Client: The target is small ribosomal subunit protein bS6 from Chloroflexota.

Target sequence: MKRSYEITVVFKLDANEEAMKESFEQIKGFIEADGQGTVTKIDTTHWGRRRLAYEIEGQREAYYVIYYADVESGAIDELERELRLSPQVLRHLVVRADE

Starting binder: SEEELLEEAIDVVERFFDELKEEYGITGRIVGVNPKKEENGYIFDVLVDAEHDGEIKLAHLRVIYDEDTNLYRLKAKGIPLLGNVERTYRPR

Structure prediction before any mutation:
């Protein structure tokens, strides 16, 4: 059974705009893997590029993206694992949107 | 002013984590704040690195200021051990 999730991802900045877009698409791919999820909206502007209040992994700025997606609840643990292992991701937060 | 409300919202987040530190040993460090003006108040979206037992996880806090009641409502998601937490604060 799929449920609505908000998936916040804090990306390392890359000067190459195309590399940033590829990173956004890679995370979308993790969410949608094997048909377990469907991304319904990607918000790149609510937070966008932000100065961090403190340095994380040598970064003083980062790019914040919110993915809104319908995901099988049984797939969330693997999604969180993929996010933890992704070198371009500084932080992530997966929460149910319907709570 | 927006600046004054932002300072109060940050104070609310700090009070929240002071309480969580005392109650559960959970600490928090603000990563970013995004204010948004609403018709009768303000909403402050706050991202926090929440730490427990040496592990850091991102948490999302929404601090809602209601001009009619002069109260701050804090809704937190992703808090270690607790998950979702809601509390209400008076201005100082």
């Amino acid at each position: 059974m799929k449920r609505s999730y908000e998936i916040t991802v804090v990306f390392k900045l890359d000067a190459n705009e195309e590399a940033m877009k590829e990173s956004f698409e890679q995370i979308k791919g993790f969410i949608e893997a094997d048909g377990q999820g469907t991304v319904t909206k990607i918000d790149t502007t609510h937070w966008g590029r932000r100065r961090l209040a403190y340095e994380i992994e040598g970064q003083r700025e980062a790019y914040y993206v919110i993915y809104y997606a319908d995901v099988e609840s049984g797939a969330i643990d693997e999604l969180e694992r993929e996010l933890r292992l992704s070198p371009q991701v500084l932080r992530h937060l997966v929460v149910r949107a319907d709570e | 002013s927006e600046e004054e409300l932002l300072e109060e919202a940050i104070d609310v987040v700090e009070r929240f984590f002071d309480e969580l530190k005392e109650e559960y040993g959970i600490t928090g460090r603000i990563v970013g704040v995004n204010p948004k003006k609403e018709e009768n108040g303000y909403i402050f979206d706050v991202l926090v690195d929440a730490e427990h037992d040496g592990e850091i996880k991102l948490a999302h806090l929404r601090v809602i200021y209601d001009e009619d009641t002069n109260l701050y409502r804090l809704k937190a998601k992703g808090i270690p051990l607790l998950g979702n937490v809601e509390r209400t604060y008076r201005p100082r």

Consultant: All structures and effects here are computed predictions, and none has been confirmed by experiment.

Client: The binder's D49, on its second strand, lies against target Y54 and R91, with a hydrogen bond to the first and a salt bridge to the second. Tell me if D49E compromises binding.

Consultant: Yes, predicted binding is compromised. E49 only grazes R91, and elsewhere the binder loses N34's hydrogen bond to target R50 and L58's contact with R91. The charge is unchanged, so the extra methylene probably carries the carboxylate past the spot where it meets both partners.

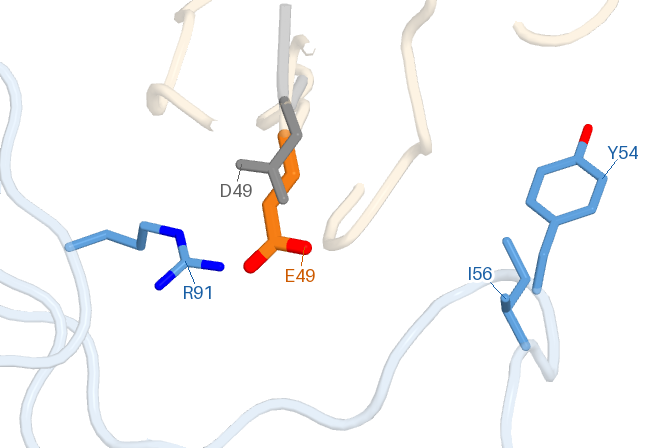
D49E beside target Y54, I56 and R91, with the old side chain gray, the new one orange and target residues blue. Here and below, any dashes link polar atoms that lie close in one sampled model; only those that persist from model to model count as bonds in the text.

Client: On the binder's first strand, N34 rests on target W47 and hydrogen-bonds to R50 and the H46 backbone. Quick question: does N34D make it bind better?

Consultant: No, it is predicted to bind worse. D34 touches target H46 and W47 and hydrogen-bonds to H46, but the bonds to that residue's backbone and to R50 disappear. Those losses alone may not explain the drop.

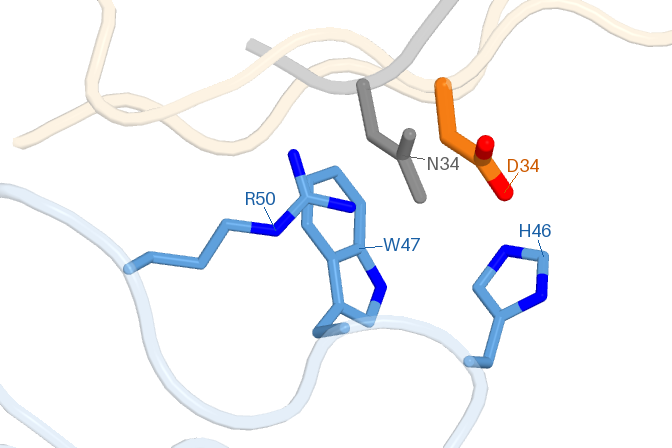
N34D with target H46, W47 and R50.

Client: Binder V31, on the same strand, touches target Y54 and makes a backbone-to-backbone hydrogen bond with A53. Explain what V31L does to binding.

Consultant: It enhances predicted binding, so this variant becomes the running best. L31 still lies against Y54, although the A53 bond is absent from this model, as is binder D45's packing on target W47. A larger hydrophobic side chain may fit this target loop better, but the contacts don't show why it gains.

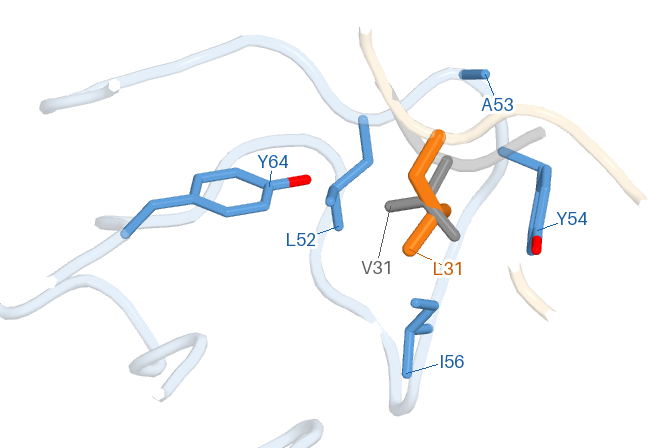
V31L with target L52, A53, Y54, I56 and Y64.

Client: With L31 in place, binder N34 touches target W47 and hydrogen-bonds to R50 and H46, including the latter's backbone. Could N34L cost the binder some grip?

Consultant: No, the modelled grip stays about as before. L34 gives up the hydrogen bonds and nestles against target H46 and W47. Nonpolar contact with the two rings may make up the difference.

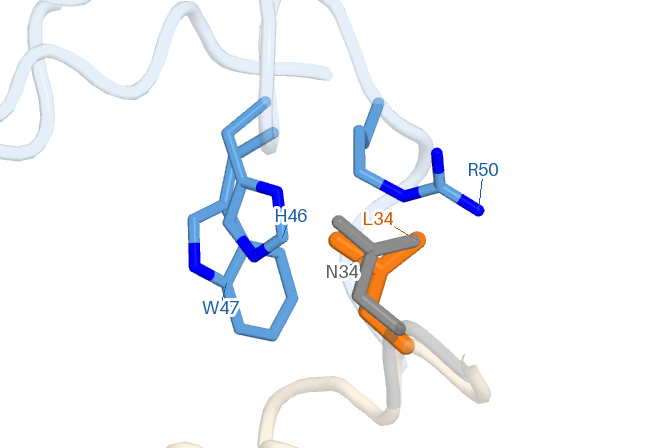
N34L with target H46, W47 and R50.

Client: Is the N34E variant, replacing that same asparagine beside target H46, W47 and R50, a weaker or stronger partner?

Consultant: Apparently neither, in the predictions. E34 contacts both rings and forms a salt bridge with R50, while binder D45 regains its contact with target W47. Glutamate's reach may let it place a charge that the shorter aspartate could not, though aspartate was compared before L31 arrived. N34 stays.

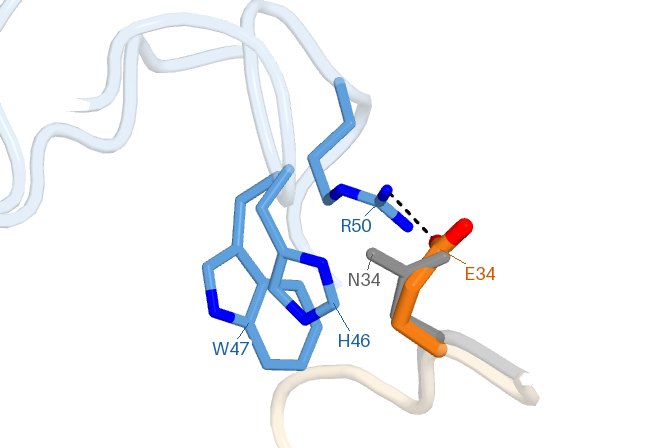
N34E with target H46, W47 and R50.

Client: K77, on the binder's fourth strand, lies on target V95 and hydrogen-bonds to the R96 backbone. Relative to the running best, is K77R a tighter or looser binder?

Consultant: Tighter, by prediction, and it joins L31 in the running best. R77 keeps the V95 contact and trades the R96 bond for a salt bridge with target E6. Binder V33 also gains a backbone hydrogen bond to target R50. Arginine's longer, broader tip probably reaches E6 more easily than lysine's does.

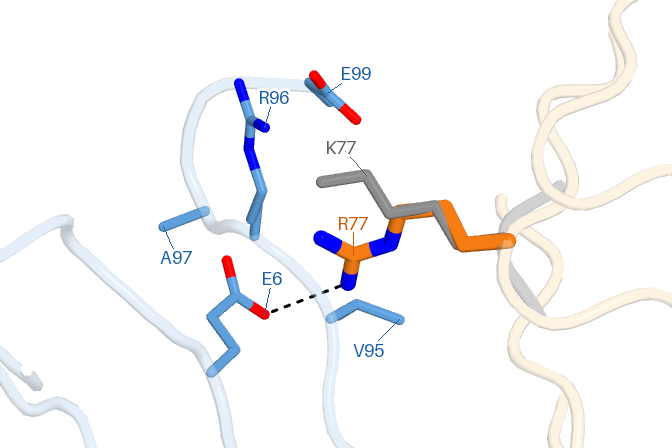
K77R with target E6, V95, R96, A97 and E99.

Client: Binder D49 still has its hydrogen bond to target Y54 and its salt bridge to R91. Tell me if D49A compromises binding.

Consultant: Yes, predicted binding is severely compromised. The binder no longer settles into a reliable position, so there are no new contacts to trust. Alanine can make neither polar interaction, which suggests that the pair anchors the interface.

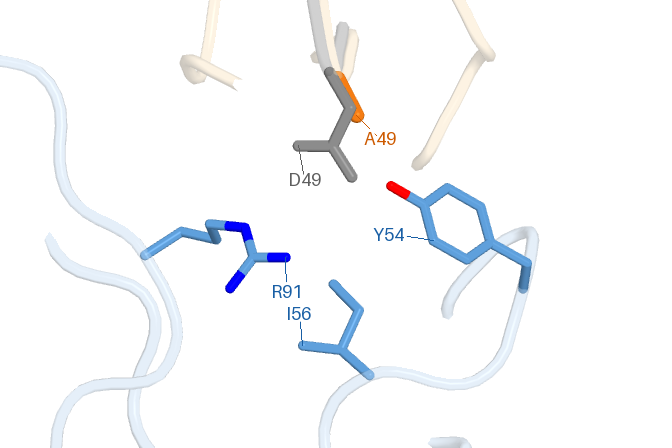
D49A with target Y54, I56 and R91.

Client: Does D49H, putting a polar ring in place of that link to target Y54 and R91, make it bind better?

Consultant: No, it is expected to bind far worse, and again the placement is too uncertain to read. Histidine can hydrogen-bond, but it is bulkier and has no negative charge. Taken with glutamate and alanine, this suggests that the site needs both aspartate's charge and its short reach.

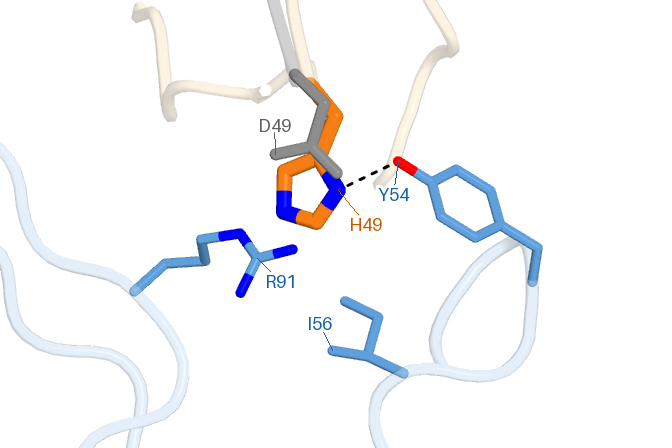
D49H with target Y54, I56 and R91.

Client: The binder's L47, on the second strand, sits against the target's W47 and Y64. Explain what L47F does to binding.

Consultant: It enhances binding in the model and is carried forward with L31 and R77. F47 keeps both aromatic neighbours and also reaches target T8. The flat ring probably fills this patch more fully, enough to outweigh two lost hydrogen bonds, from binder V33 to target R50 and from binder D45 to target H46.

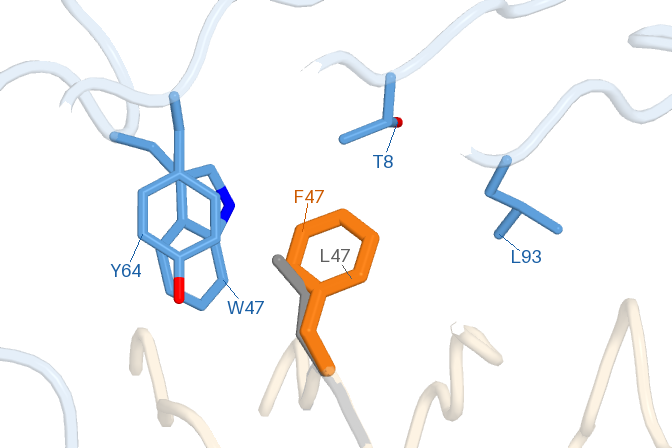
L47F with target T8, W47, Y64 and L93.

Client: Binder F47 now touches target T8, W47 and Y64. Could F47W cost some grip?

Consultant: Yes, the predicted grip loosens. The new tryptophan meets the same three residues, while binder N34 loses its hydrogen bond to the target H46 backbone. The double ring may be too bulky, nudging the neighbouring strand without adding a partner. F47 stays.

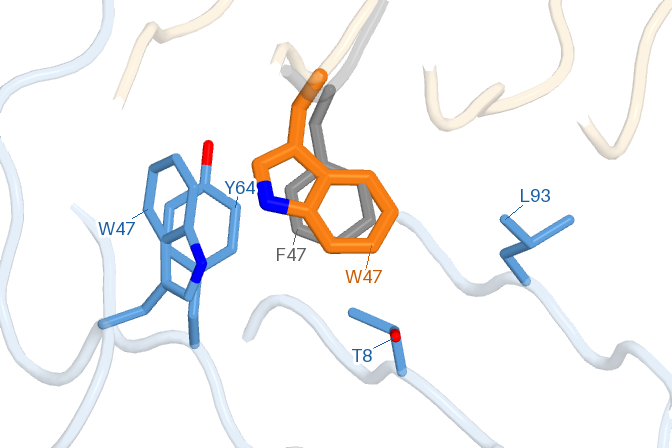
F47W with target T8, W47, Y64 and L93.

Client: N84, on the binder's fifth strand, hydrogen-bonds to E99, the target's last residue. Is the N84R variant a weaker or stronger partner?

Consultant: Neither, as far as the predictions show. R84 hydrogen-bonds to the target R96 backbone instead, and forms no salt bridge with E99 despite its positive charge. One peripheral bond seems simply to replace another, and N84 is kept.

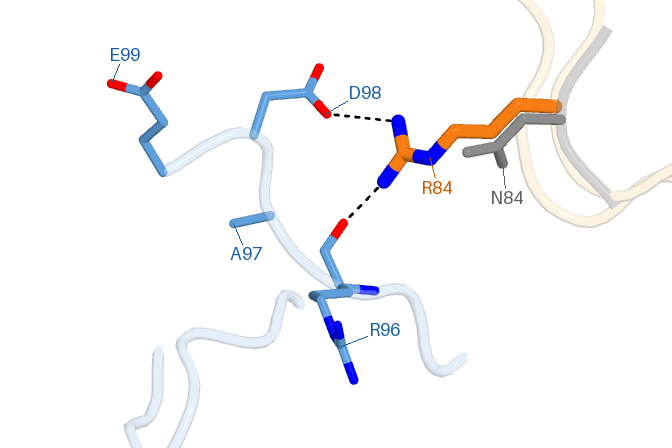
N84R with target R96, A97, D98 and E99.

Client: Relative to the running best, where binder N84 bonds to target E99, is N84Y tighter or looser?

Consultant: Neither; computed affinity roughly matches. Y84 makes no consistent contact with the target. The E99 bond therefore seems to be worth little, as is common at a mobile, solvent-exposed chain end.

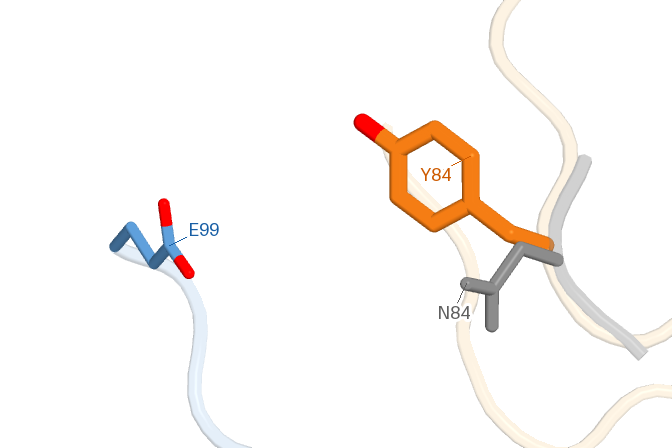
N84Y with target E99.

Client: F47Y adds a hydroxyl to the binder ring that lies against target T8, W47 and Y64. Tell me if it compromises binding.

Consultant: No, predicted binding is intact. Y47 keeps all three contacts and adds a hydrogen bond to T8, with no clear benefit. That bond may only repay the cost of taking the hydroxyl out of water. A single aromatic ring seems to be what counts, and F47 remains.

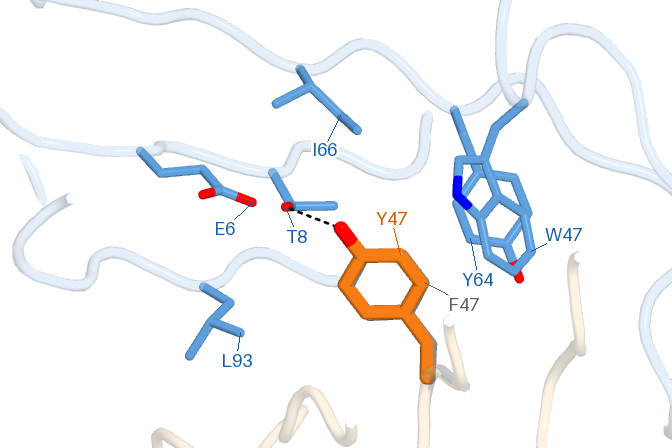
F47Y with target E6, T8, W47, Y64, I66 and L93.

Client: Binder R29, on the first strand, leans on target Y54. Does R29Q make it bind better?

Consultant: No, modelled binding stays about the same. Q29 leans on Y54 too, so the contact apparently does not depend on a positive charge.

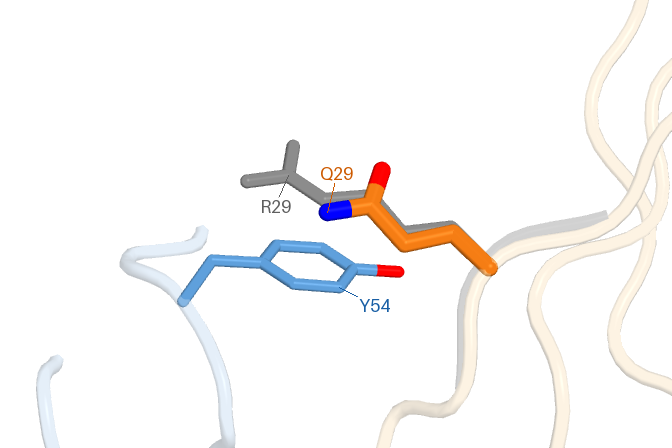
R29Q with target Y54.

Client: In the running best, D45 on the binder's second strand only brushes target H46 and W47. Explain what D45H does to binding.

Consultant: It leaves predicted binding essentially unchanged. H45 just skims target W47. The position is probably too marginal for a ring to stack usefully.

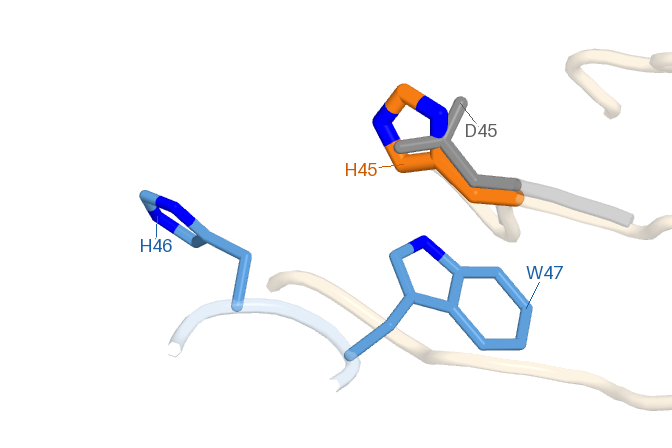
D45H with target H46 and W47.

Client: Binder V33, on the first strand, has only faint contact with target W47 and R50. Could V33I cost some grip?

Consultant: No, the expected grip is much as before. I33 makes a glancing contact with target W47 alone, so the extra carbon seems to find little surface to cover.

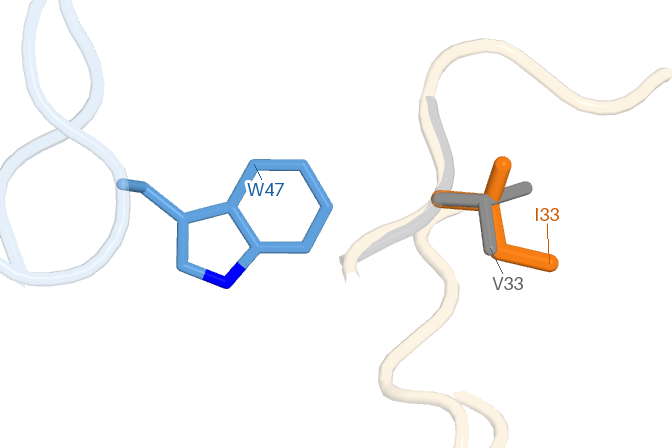
V33I with target W47.

Client: D45N removes the charge from the binder aspartate that grazes target H46 and W47. Is that variant a weaker or stronger partner?

Consultant: Apparently neither, by computation. N45 hardly reaches target W47. As with histidine, losing the negative charge here seems to matter little.

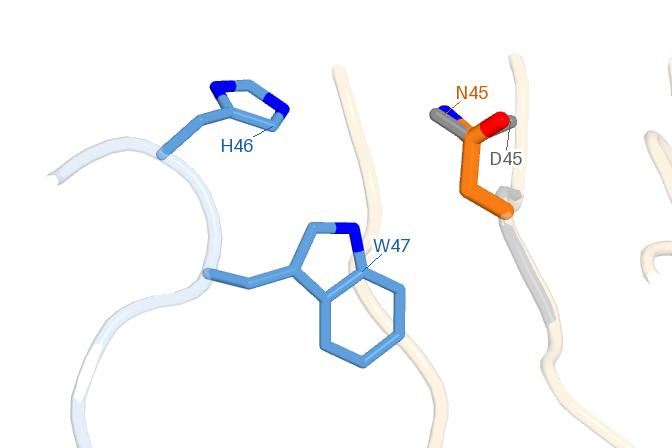
D45N with target H46 and W47.

Client: Relative to the running best, is N84H, which replaces the binder asparagine bonded to target E99, tighter or looser?

Consultant: Neither; predicted affinity is about level. H84 finds no lasting partner on the target, which fits the view that this position contributes little.

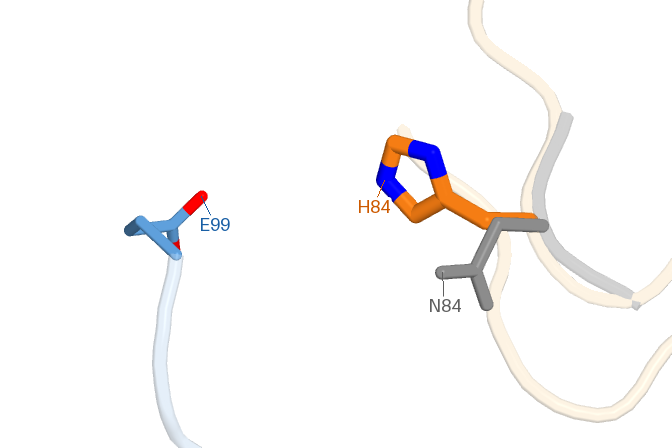
N84H with target E99.

Client: Binder R29 still rests on target Y54. Tell me if R29M compromises binding.

Consultant: No, binding is predicted to hold at about the same level. M29 rests on Y54 as arginine and glutamine do. All three have flexible carbon chains, which may be all this contact needs. R29 stays.

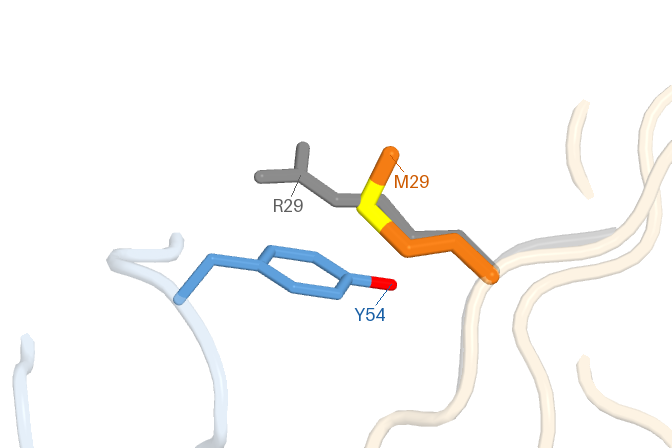
R29M with target Y54.

Client: Which design comes out best overall?

Consultant: The one carrying V31L/L47F/K77R. It is predicted to bind far better than the starting design, with a confidently modelled interface. In this complex, binder L31 lies against target L52, Y54 and I56, and its backbone bond to A53 is present, which supports the idea that leucine fits that loop well.

Final binder: SEEELLEEAIDVVERFFDELKEEYGITGRILGVNPKKEENGYIFDVFVDAEHDGEIKLAHLRVIYDEDTNLYRLKARGIPLLGNVERTYRPR

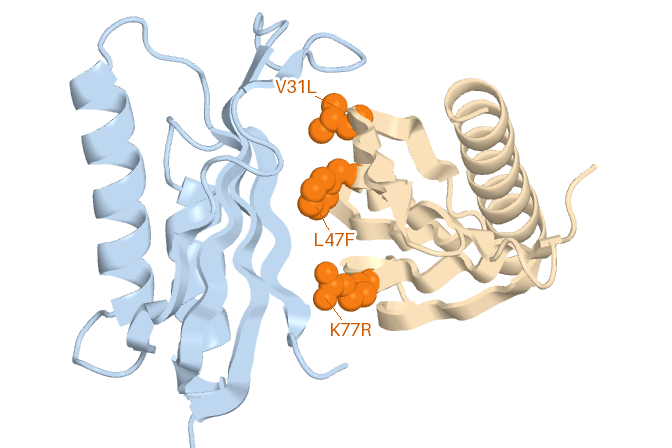
The whole final complex, with the target pale blue, the binder pale orange and the side chains that differ from the start as orange spheres.

Client: So what does this target want from a binder?

Consultant: The predictions favor a precisely placed aspartate at binder position 49, joining target Y54 and R91. Around it they favor leucine at 31 against the target's L52 to I56 loop, phenylalanine or tyrosine at 47 against target T8, W47 and Y64, and arginine at 77, lying on target V95 and pairing with E6. Binder L58 covers target R91, H92 and L93, but no variant tests it.

Binder position 34 accepts asparagine, leucine or glutamate, while the changes tried at 29, 33, 45 and 84 make little difference. The predictions argue against tryptophan at 47, aspartate at 34 and, above all, replacing D49, where even glutamate falls short.